Mutational analysis of a minibinder against a DUF2487 family protein

The target was a DUF2487 family protein from Bacillaceae.

Target sequence: MKWNVKDVELFIREKEYVDTALIPLLPVDFGANMKRAAEQGEFIQLLSMHLERQFKGRLVLLPSITYLQEPEVEGEILSSWRVQAKEGGFSHVFFLTADKRWNSLGEEELGSFFYVPSIPLEHMEEQYKHAAMEDQLKSLIPKMIKNWG

Starting binder sequence: NKLVEKFLKKAEKLVKRLEKFVENDPPLQNLLRFAKKFGKHVKKIGGTTKEAKFFVRALKHIAEGVEDESAEKLRQDIQNLFEEVSKQEEKENQ

Here is the predicted structure of the unmutated complex.
Amino acid sequence: MKWNVKDVELFIREKEYVDTALIPLLPVDFGANMKRAAEQGEFIQLLSMHLERQFKGRLVLLPSITYLQEPEVEGEILSSWRVQAKEGGFSHVFFLTADKRWNSLGEEELGSFFYVPSIPLEHMEEQYKHAAMEDQLKSLIPKMIKNWG
Amino acid sequence: NKLVEKFLKKAEKLVKRLEKFVENDPPLQNLLRFAKKFGKHVKKIGGTTKEAKFFVRALKHIAEGVEDESAEKLRQDIQNLFEEVSKQEEKENQ
Repeated sequence: MKWNVKDVELFIREKEYVDTALIPLLPVDFGANMKRAAEQGEFIQLLSMHLERQFKGRLVLLPSITYLQEPEVEGEILSSWRVQAKEGGFSHVFFLTADKRWNSLGEEELGSFFYVPSIPLEHMEEQYKHAAMEDQLKSLIPKMIKNWG
Repeated sequence: NKLVEKFLKKAEKLVKRLEKFVENDPPLQNLLRFAKKFGKHVKKIGGTTKEAKFFVRALKHIAEGVEDESAEKLRQDIQNLFEEVSKQEEKENQ
């Protein structure tokens, strides 16, 4: 499921089966790391689409949260998103990032937080991008399953 | 063409060193395997300096994901090759 009126209406009816919010984190940088931030963002957006396809019956892919390159400043915003999404009927809230600086924040503060390393995609043919995403899913799926309990 | 082959050969040596650091890290192993496939493709088609630069940039990003401090020399060697390829690309674009 994705964040649109049709799928949100279905979520409201099917809360016992569709119980997870997937929230991609997209870095924005206006300085020397501008290209690096865009590369991480492209990777995470593509990976999130593959994850939504993999888990269609259980998760809703929410709009991404954009952040400036200061995770310690942005952490309270993510905590607010987690609290409100849980109050809205999502039993699980998963954040997805290619930015390892989020690992310095405790799991208790952010909840279920999934880091995946990235590579640039800009010169890859579509079939190679697809294969790279599927390989990363193989590593990520067991961690998500464990987090669901 | 011959200069690109030299860059790819240097990058292949760095790949072998990087494999040891990622052997117990499946996400990084997957990315390195994918980057190796791209490097072999560039070599097969007689690729450009731009494609060689992209290959080295991918290796640079993978090595940045390695948290082991003992990998610092490897990260620096990758950065040095990236700078070398980038200088050659810049020269070709004049």

All structures and outcomes reported here were computed rather than measured, and are plausible but untested predictions.

The first mutant, L31V in binder helix 2, was predicted to diminish binding relative to the starting design. Leu31 had rested against target Phe43, Pro117, Ser118, Ile119 and Gln136, whereas the valine mutant could not be placed reliably on the target. Valine is one carbon shorter and probably left this largely hydrophobic patch underfilled. The starting design was retained.

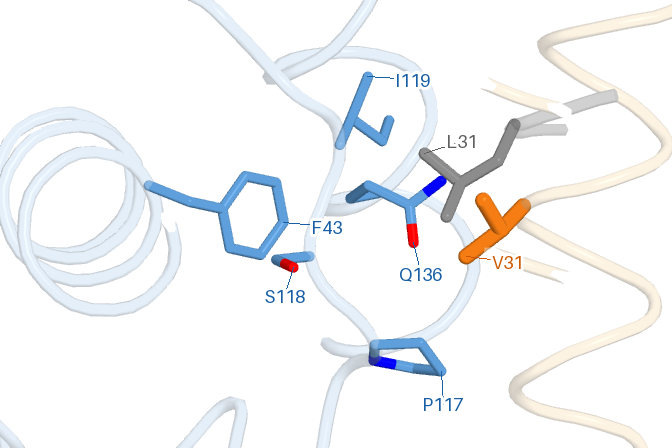
L31V beside target Phe43, Pro117, Ser118, Ile119 and Gln136, with the old side chain in gray, the new one in orange and target residues in blue. Throughout, dashed lines are the polar contacts of just the one model drawn; the text counts only contacts that most of the models share.

L31V+A58L, which paired the same mutation with one in helix 3, was predicted to boost binding greatly. Val31 covered only target Pro117 and Ile119, while Leu58 packed against target Pro120, which alanine had merely grazed. Because L31V alone had been unfavorable, the difference lay with Leu58, whose added bulk may have made up for the smaller residue at 31. Both mutations were carried forward in the best design so far.

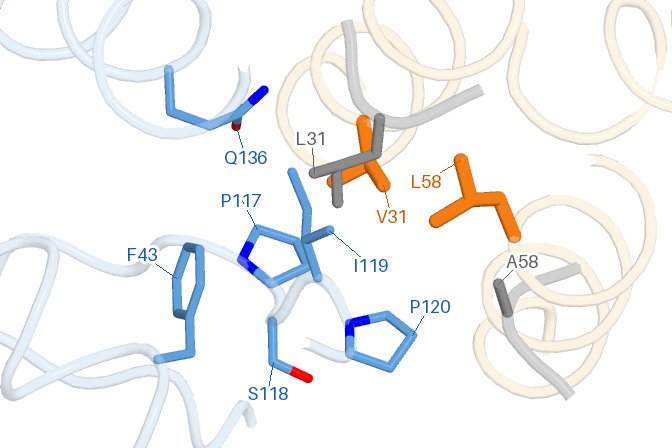
L31V+A58L with target Phe43, Pro117, Ser118, Ile119, Pro120 and Gln136.

In a binder loop, E67K was predicted to diminish binding sharply. Glu67 had been in marginal contact with target Lys100, and the lysine put a second positive charge close to it, suggesting repulsion. A hydrogen bond from binder His41 to target Tyr128 also disappeared. Glu67 was kept.

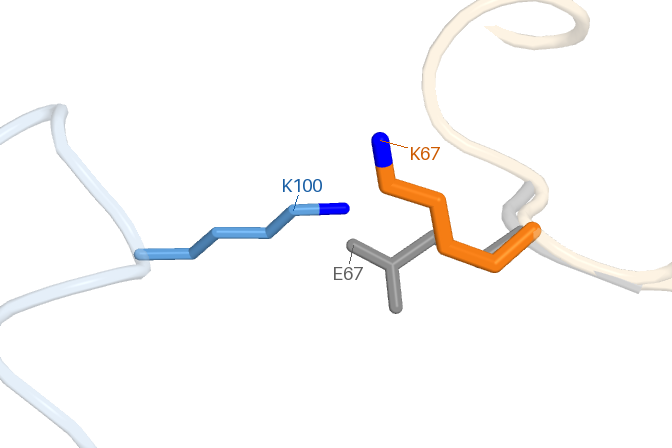
E67K with target Lys100.

F34V, in helix 2, was predicted to diminish binding by a wide margin and was discarded. The phenylalanine had lain across target Ile119, Ala131, Ala132 and Asp135. Valine no longer reached Ala131, and other contacts shifted, with binder Pro27 leaving target Tyr115. The small alanines of this target helix appeared to leave room that a broad ring filled better than a short, branched side chain.

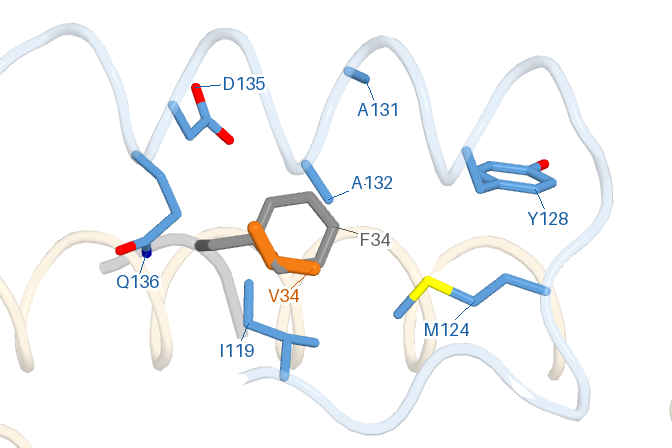
F34V among target residues including Ile119, Ala131, Ala132 and Asp135.

The helix 3 mutation R57F was predicted to boost binding. Arg57 had formed salt bridges with target Glu39 and Glu122, but also lay near the positive charge of target Lys35. Phe57 instead settled against Pro120, Glu122 and His123 in the target loop. Exposed salt bridges often contribute little because water competes for the charges, so ring packing and relief from repulsion plausibly outweighed their loss. This mutant became the best design so far.

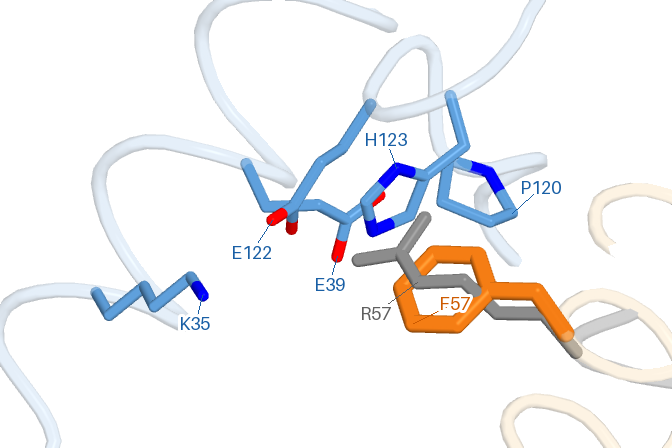
R57F with target Lys35, Glu39, Pro120, Glu122 and His123.

Together, the helix 2 mutations N30I+H41M were predicted to diminish binding, and neither was adopted. Asn30 had hydrogen bonded to target Gln136 and Ser139, which the nonpolar isoleucine only brushed, and the salt bridge from binder Arg33 to target Asp135 was lost. Met41 contacted target Tyr128 as the histidine had. The missing polar contacts made position 30 the likelier cause, although the mutations were not tested separately.

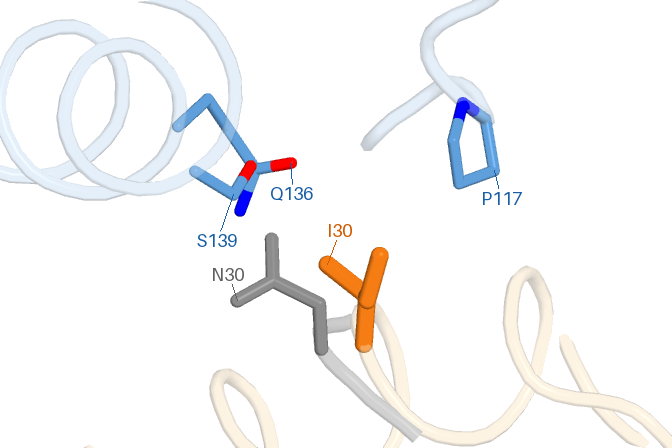
The N30I mutation of N30I+H41M, with target Pro117, Gln136 and Ser139.

E67I returned to the binder loop and was predicted to diminish binding. In the best design so far, Glu67 formed a salt bridge with target Lys100. Isoleucine could lean on that lysine but could not pair with its charge, and binder Asn30 also lost its hydrogen bond to target Gln136. Taken with E67K, this suggested that a negative charge suited the site best, a neutral residue less well and a positive charge least. The glutamate stayed.

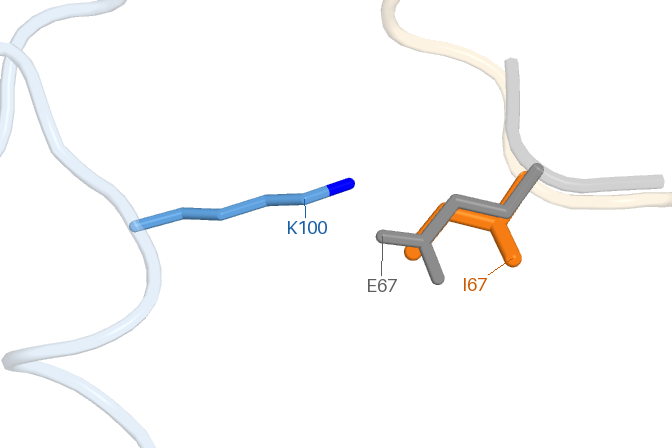
E67I with target Lys100.

V31A was predicted to diminish binding severely. Binder Val31 had been seated on target Pro117, and with alanine there the model found no dependable arrangement of the complex. A lone methyl group was probably too small to cover the proline ring, even with binder Leu58 present. Val31 was retained.

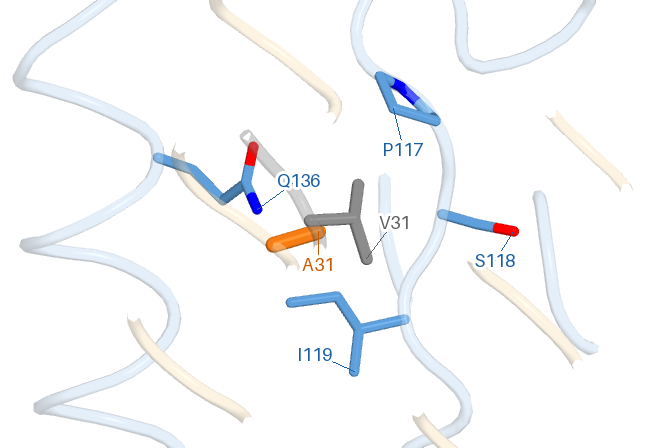
V31A with target Pro117, Ser118, Ile119 and Gln136.

For R33H+F38L, both in helix 2, the prediction was greatly diminished binding. His33, shorter than arginine and mostly uncharged, gave up the salt bridge to target Asp135 and found no lasting partner. Leu38 still met target Tyr128, though without an aromatic ring. The lost charge pair was the more visible explanation, but a cost from the smaller residue at 38 could not be excluded. The pair was set aside.

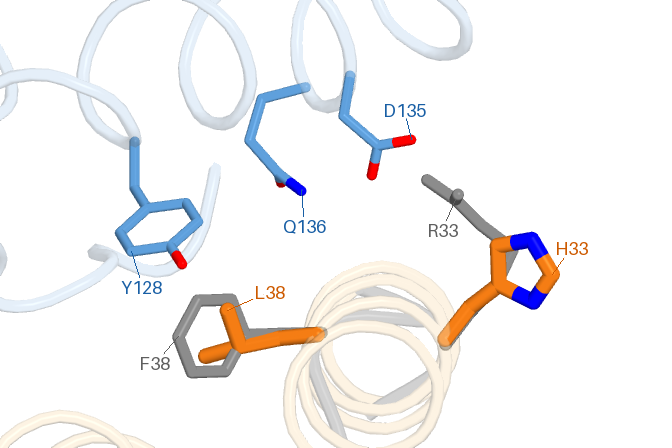
R33H+F38L with target Tyr128, Asp135 and Gln136.

K53Q, in helix 3, left predicted binding essentially unchanged. Both side chains lay against target His123, and glutamine added a hydrogen bond to it, while binder Phe82 also came into contact with that histidine. These additions brought no evident benefit, perhaps because a surface hydrogen bond largely replaces one made with water. Lys53 remained.

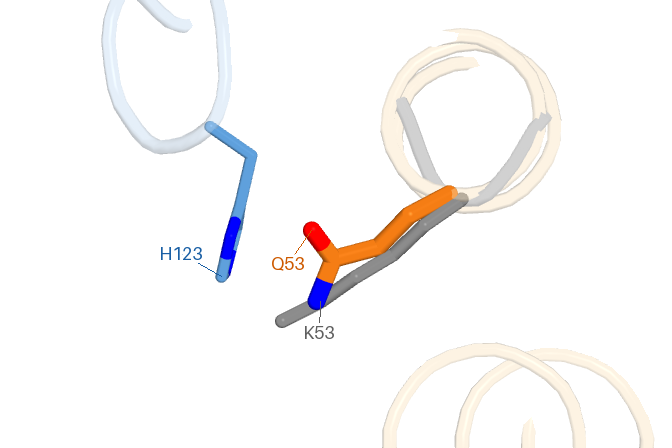
K53Q with target His123.

Further along helix 3, H61E was predicted to diminish binding strongly and was not kept. His61 had hydrogen bonded to both the backbone and the side chain of target Ser118 while resting on target Pro120. The mutant gave no trustworthy complex, so its contacts could not be read. Glutamate lacks a ring and, when charged, cannot donate a hydrogen bond from its side chain, which may explain why it did not substitute.

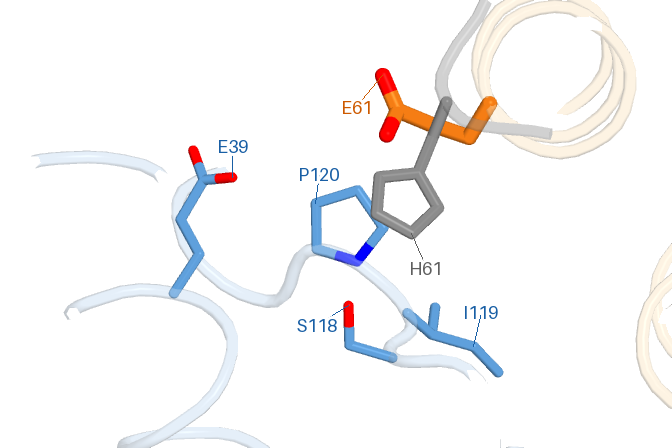
H61E with target Glu39, Ser118, Ile119 and Pro120.

F34M+H61I altered helices 2 and 3 at once and was predicted to diminish binding greatly. Phe34 had covered target Ile119, Ala132 and Asp135, and His61 had engaged target Ser118 and Pro120. With both replaced, the binder's position became uncertain. The loss could not be divided between the mutations, but it agreed with F34V and H61E in suggesting that both rings mattered. The original residues were retained.

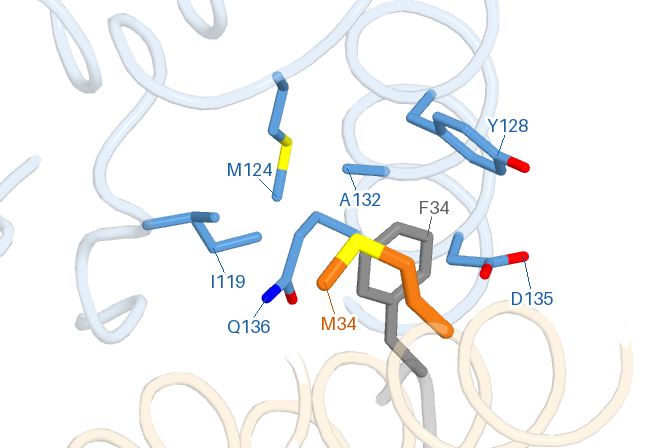
The F34M mutation of F34M+H61I, with target residues including Ile119, Ala132 and Asp135.

With V31F+K50H, predicted binding was again heavily diminished. Binder Val31 had contacted target Pro117, and Lys50 in binder helix 3 had lain along target Glu125, but no reliable binding mode emerged for the mutant. Phenylalanine may have overcrowded position 31, or histidine may have suited the acidic neighbor less well than lysine. Neither mutation was carried forward.

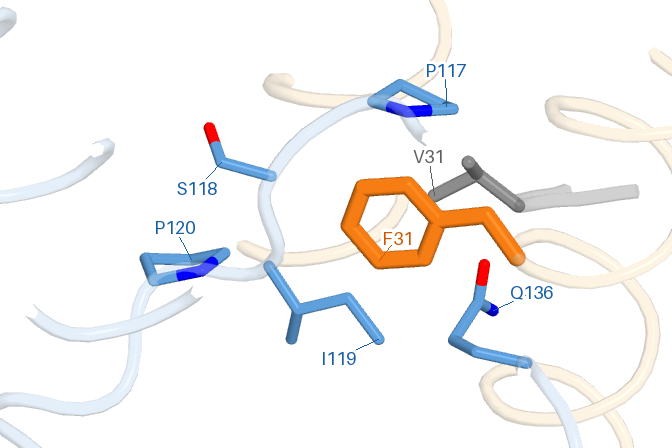
The V31F mutation of V31F+K50H, with target Pro117, Ser118, Ile119, Pro120 and Gln136.

The helix 3 pair F54Y+G65L was predicted to boost binding. Tyr54 preserved the ring's packing against target His123 and Met124 and added a hydrogen bond to the backbone of target Pro120, as its hydroxyl group allows. Leu65 only skimmed target Lys100 and Pro117, although replacing a flexible glycine may have steadied the helix. Binder Leu28 also regained contact with target Pro117. Either mutation could have contributed, and both entered the best design so far.

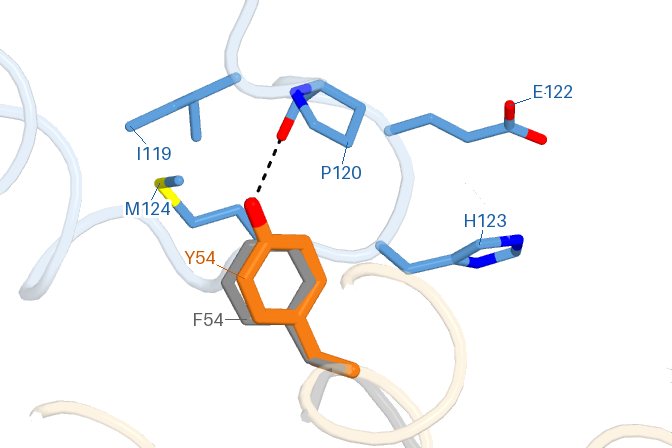
The F54Y mutation of F54Y+G65L, with target Ile119, Pro120, Glu122, His123 and Met124.

F38Y+Y54G was predicted to diminish binding and was dropped. Binder Tyr38 sat against target Tyr128 as phenylalanine had. Gly54, with no side chain, lost the hydrogen bond to target Pro120 and the packing against target Met124, and scarcely reached target His123. Removal of this ring, possibly with a loosening of helix 3, was the more probable cause, though it was not isolated.

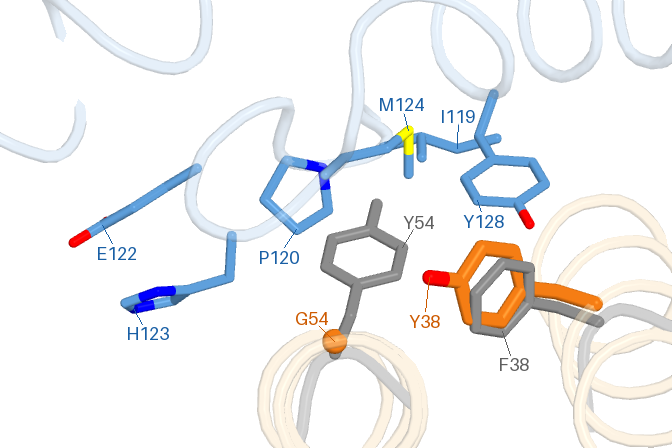
F38Y+Y54G with target residues including Pro120, His123, Met124 and Tyr128.

L58V made no appreciable difference to predicted binding. Valine contacted target Pro120 just as leucine had. Elsewhere, binder Tyr54 gained packing against that proline and binder Phe34 lost contact with target Asp135. A somewhat smaller hydrophobic residue therefore seemed sufficient at 58, but Leu58 was kept.

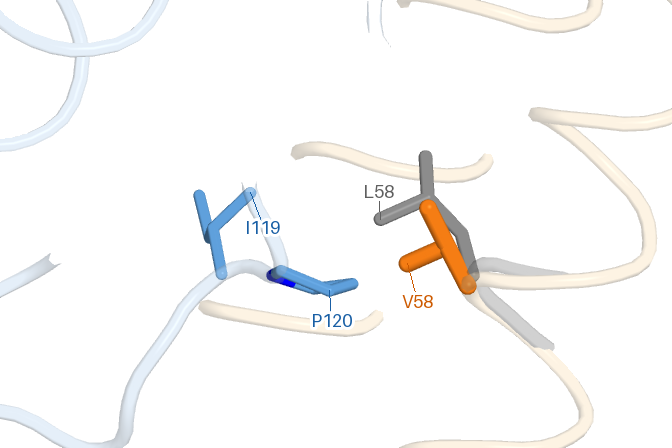
L58V with target Ile119 and Pro120.

L58M was predicted to neither boost nor diminish binding. The longer, more flexible methionine also rested on target Pro120, suggesting that this position needed nonpolar bulk beyond that of alanine more than a particular shape. Leucine remained in place.

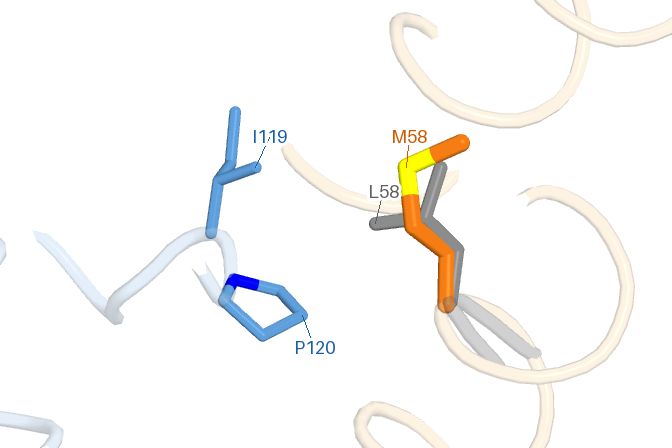
L58M with target Ile119 and Pro120.

The best design overall carried L31V+F54Y+R57F+A58L+G65L. Together these mutations were predicted to boost binding greatly over the starting design, and the interface was modelled with confidence.

Final binder sequence: NKLVEKFLKKAEKLVKRLEKFVENDPPLQNVLRFAKKFGKHVKKIGGTTKEAKYFVFLLKHIAELVEDESAEKLRQDIQNLFEEVSKQEEKENQ

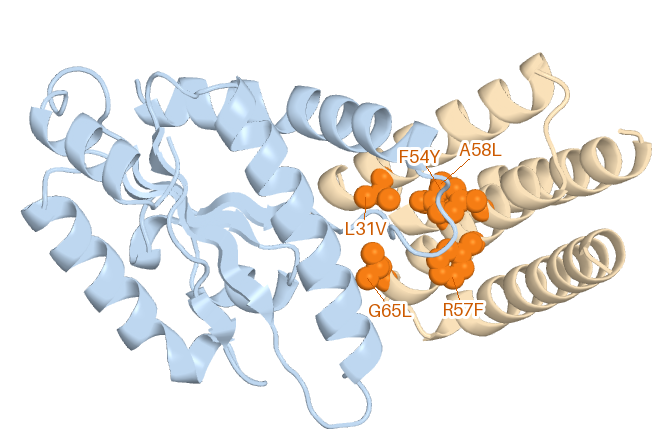
The whole final complex, with the target in pale blue, the binder in pale orange and the side chains that differ from the start as orange spheres.

Overall, the predictions favored a binder that covered the target loop from Pro117 to Met124 with rings and nonpolar side chains. On binder helix 3, this meant an aromatic residue at 54, phenylalanine rather than arginine at 57, leucine, valine or methionine at 58, and histidine at 61 to hydrogen bond with target Ser118. Tyr54 and Leu65 were favored as a pair, while position 53 accepted lysine or glutamine. On helix 2, the preferred residues were phenylalanine at 34, against target Ile119 and Ala132, and a medium-sized aliphatic residue at 31, against target Pro117, with valine serving only when position 58 was larger than alanine.

Around this core, the predictions favored complementary polar residues: binder Glu67 for target Lys100 and, on the less direct evidence of double mutants, binder Arg33 for target Asp135 and binder Asn30 for target Ser139. They argued against alanine at 31, valine at 34, glutamate at 61 and removing or reversing the charge at 67. Phenylalanine at 31 and glycine at 54 also appeared best avoided, although each was examined only alongside another mutation.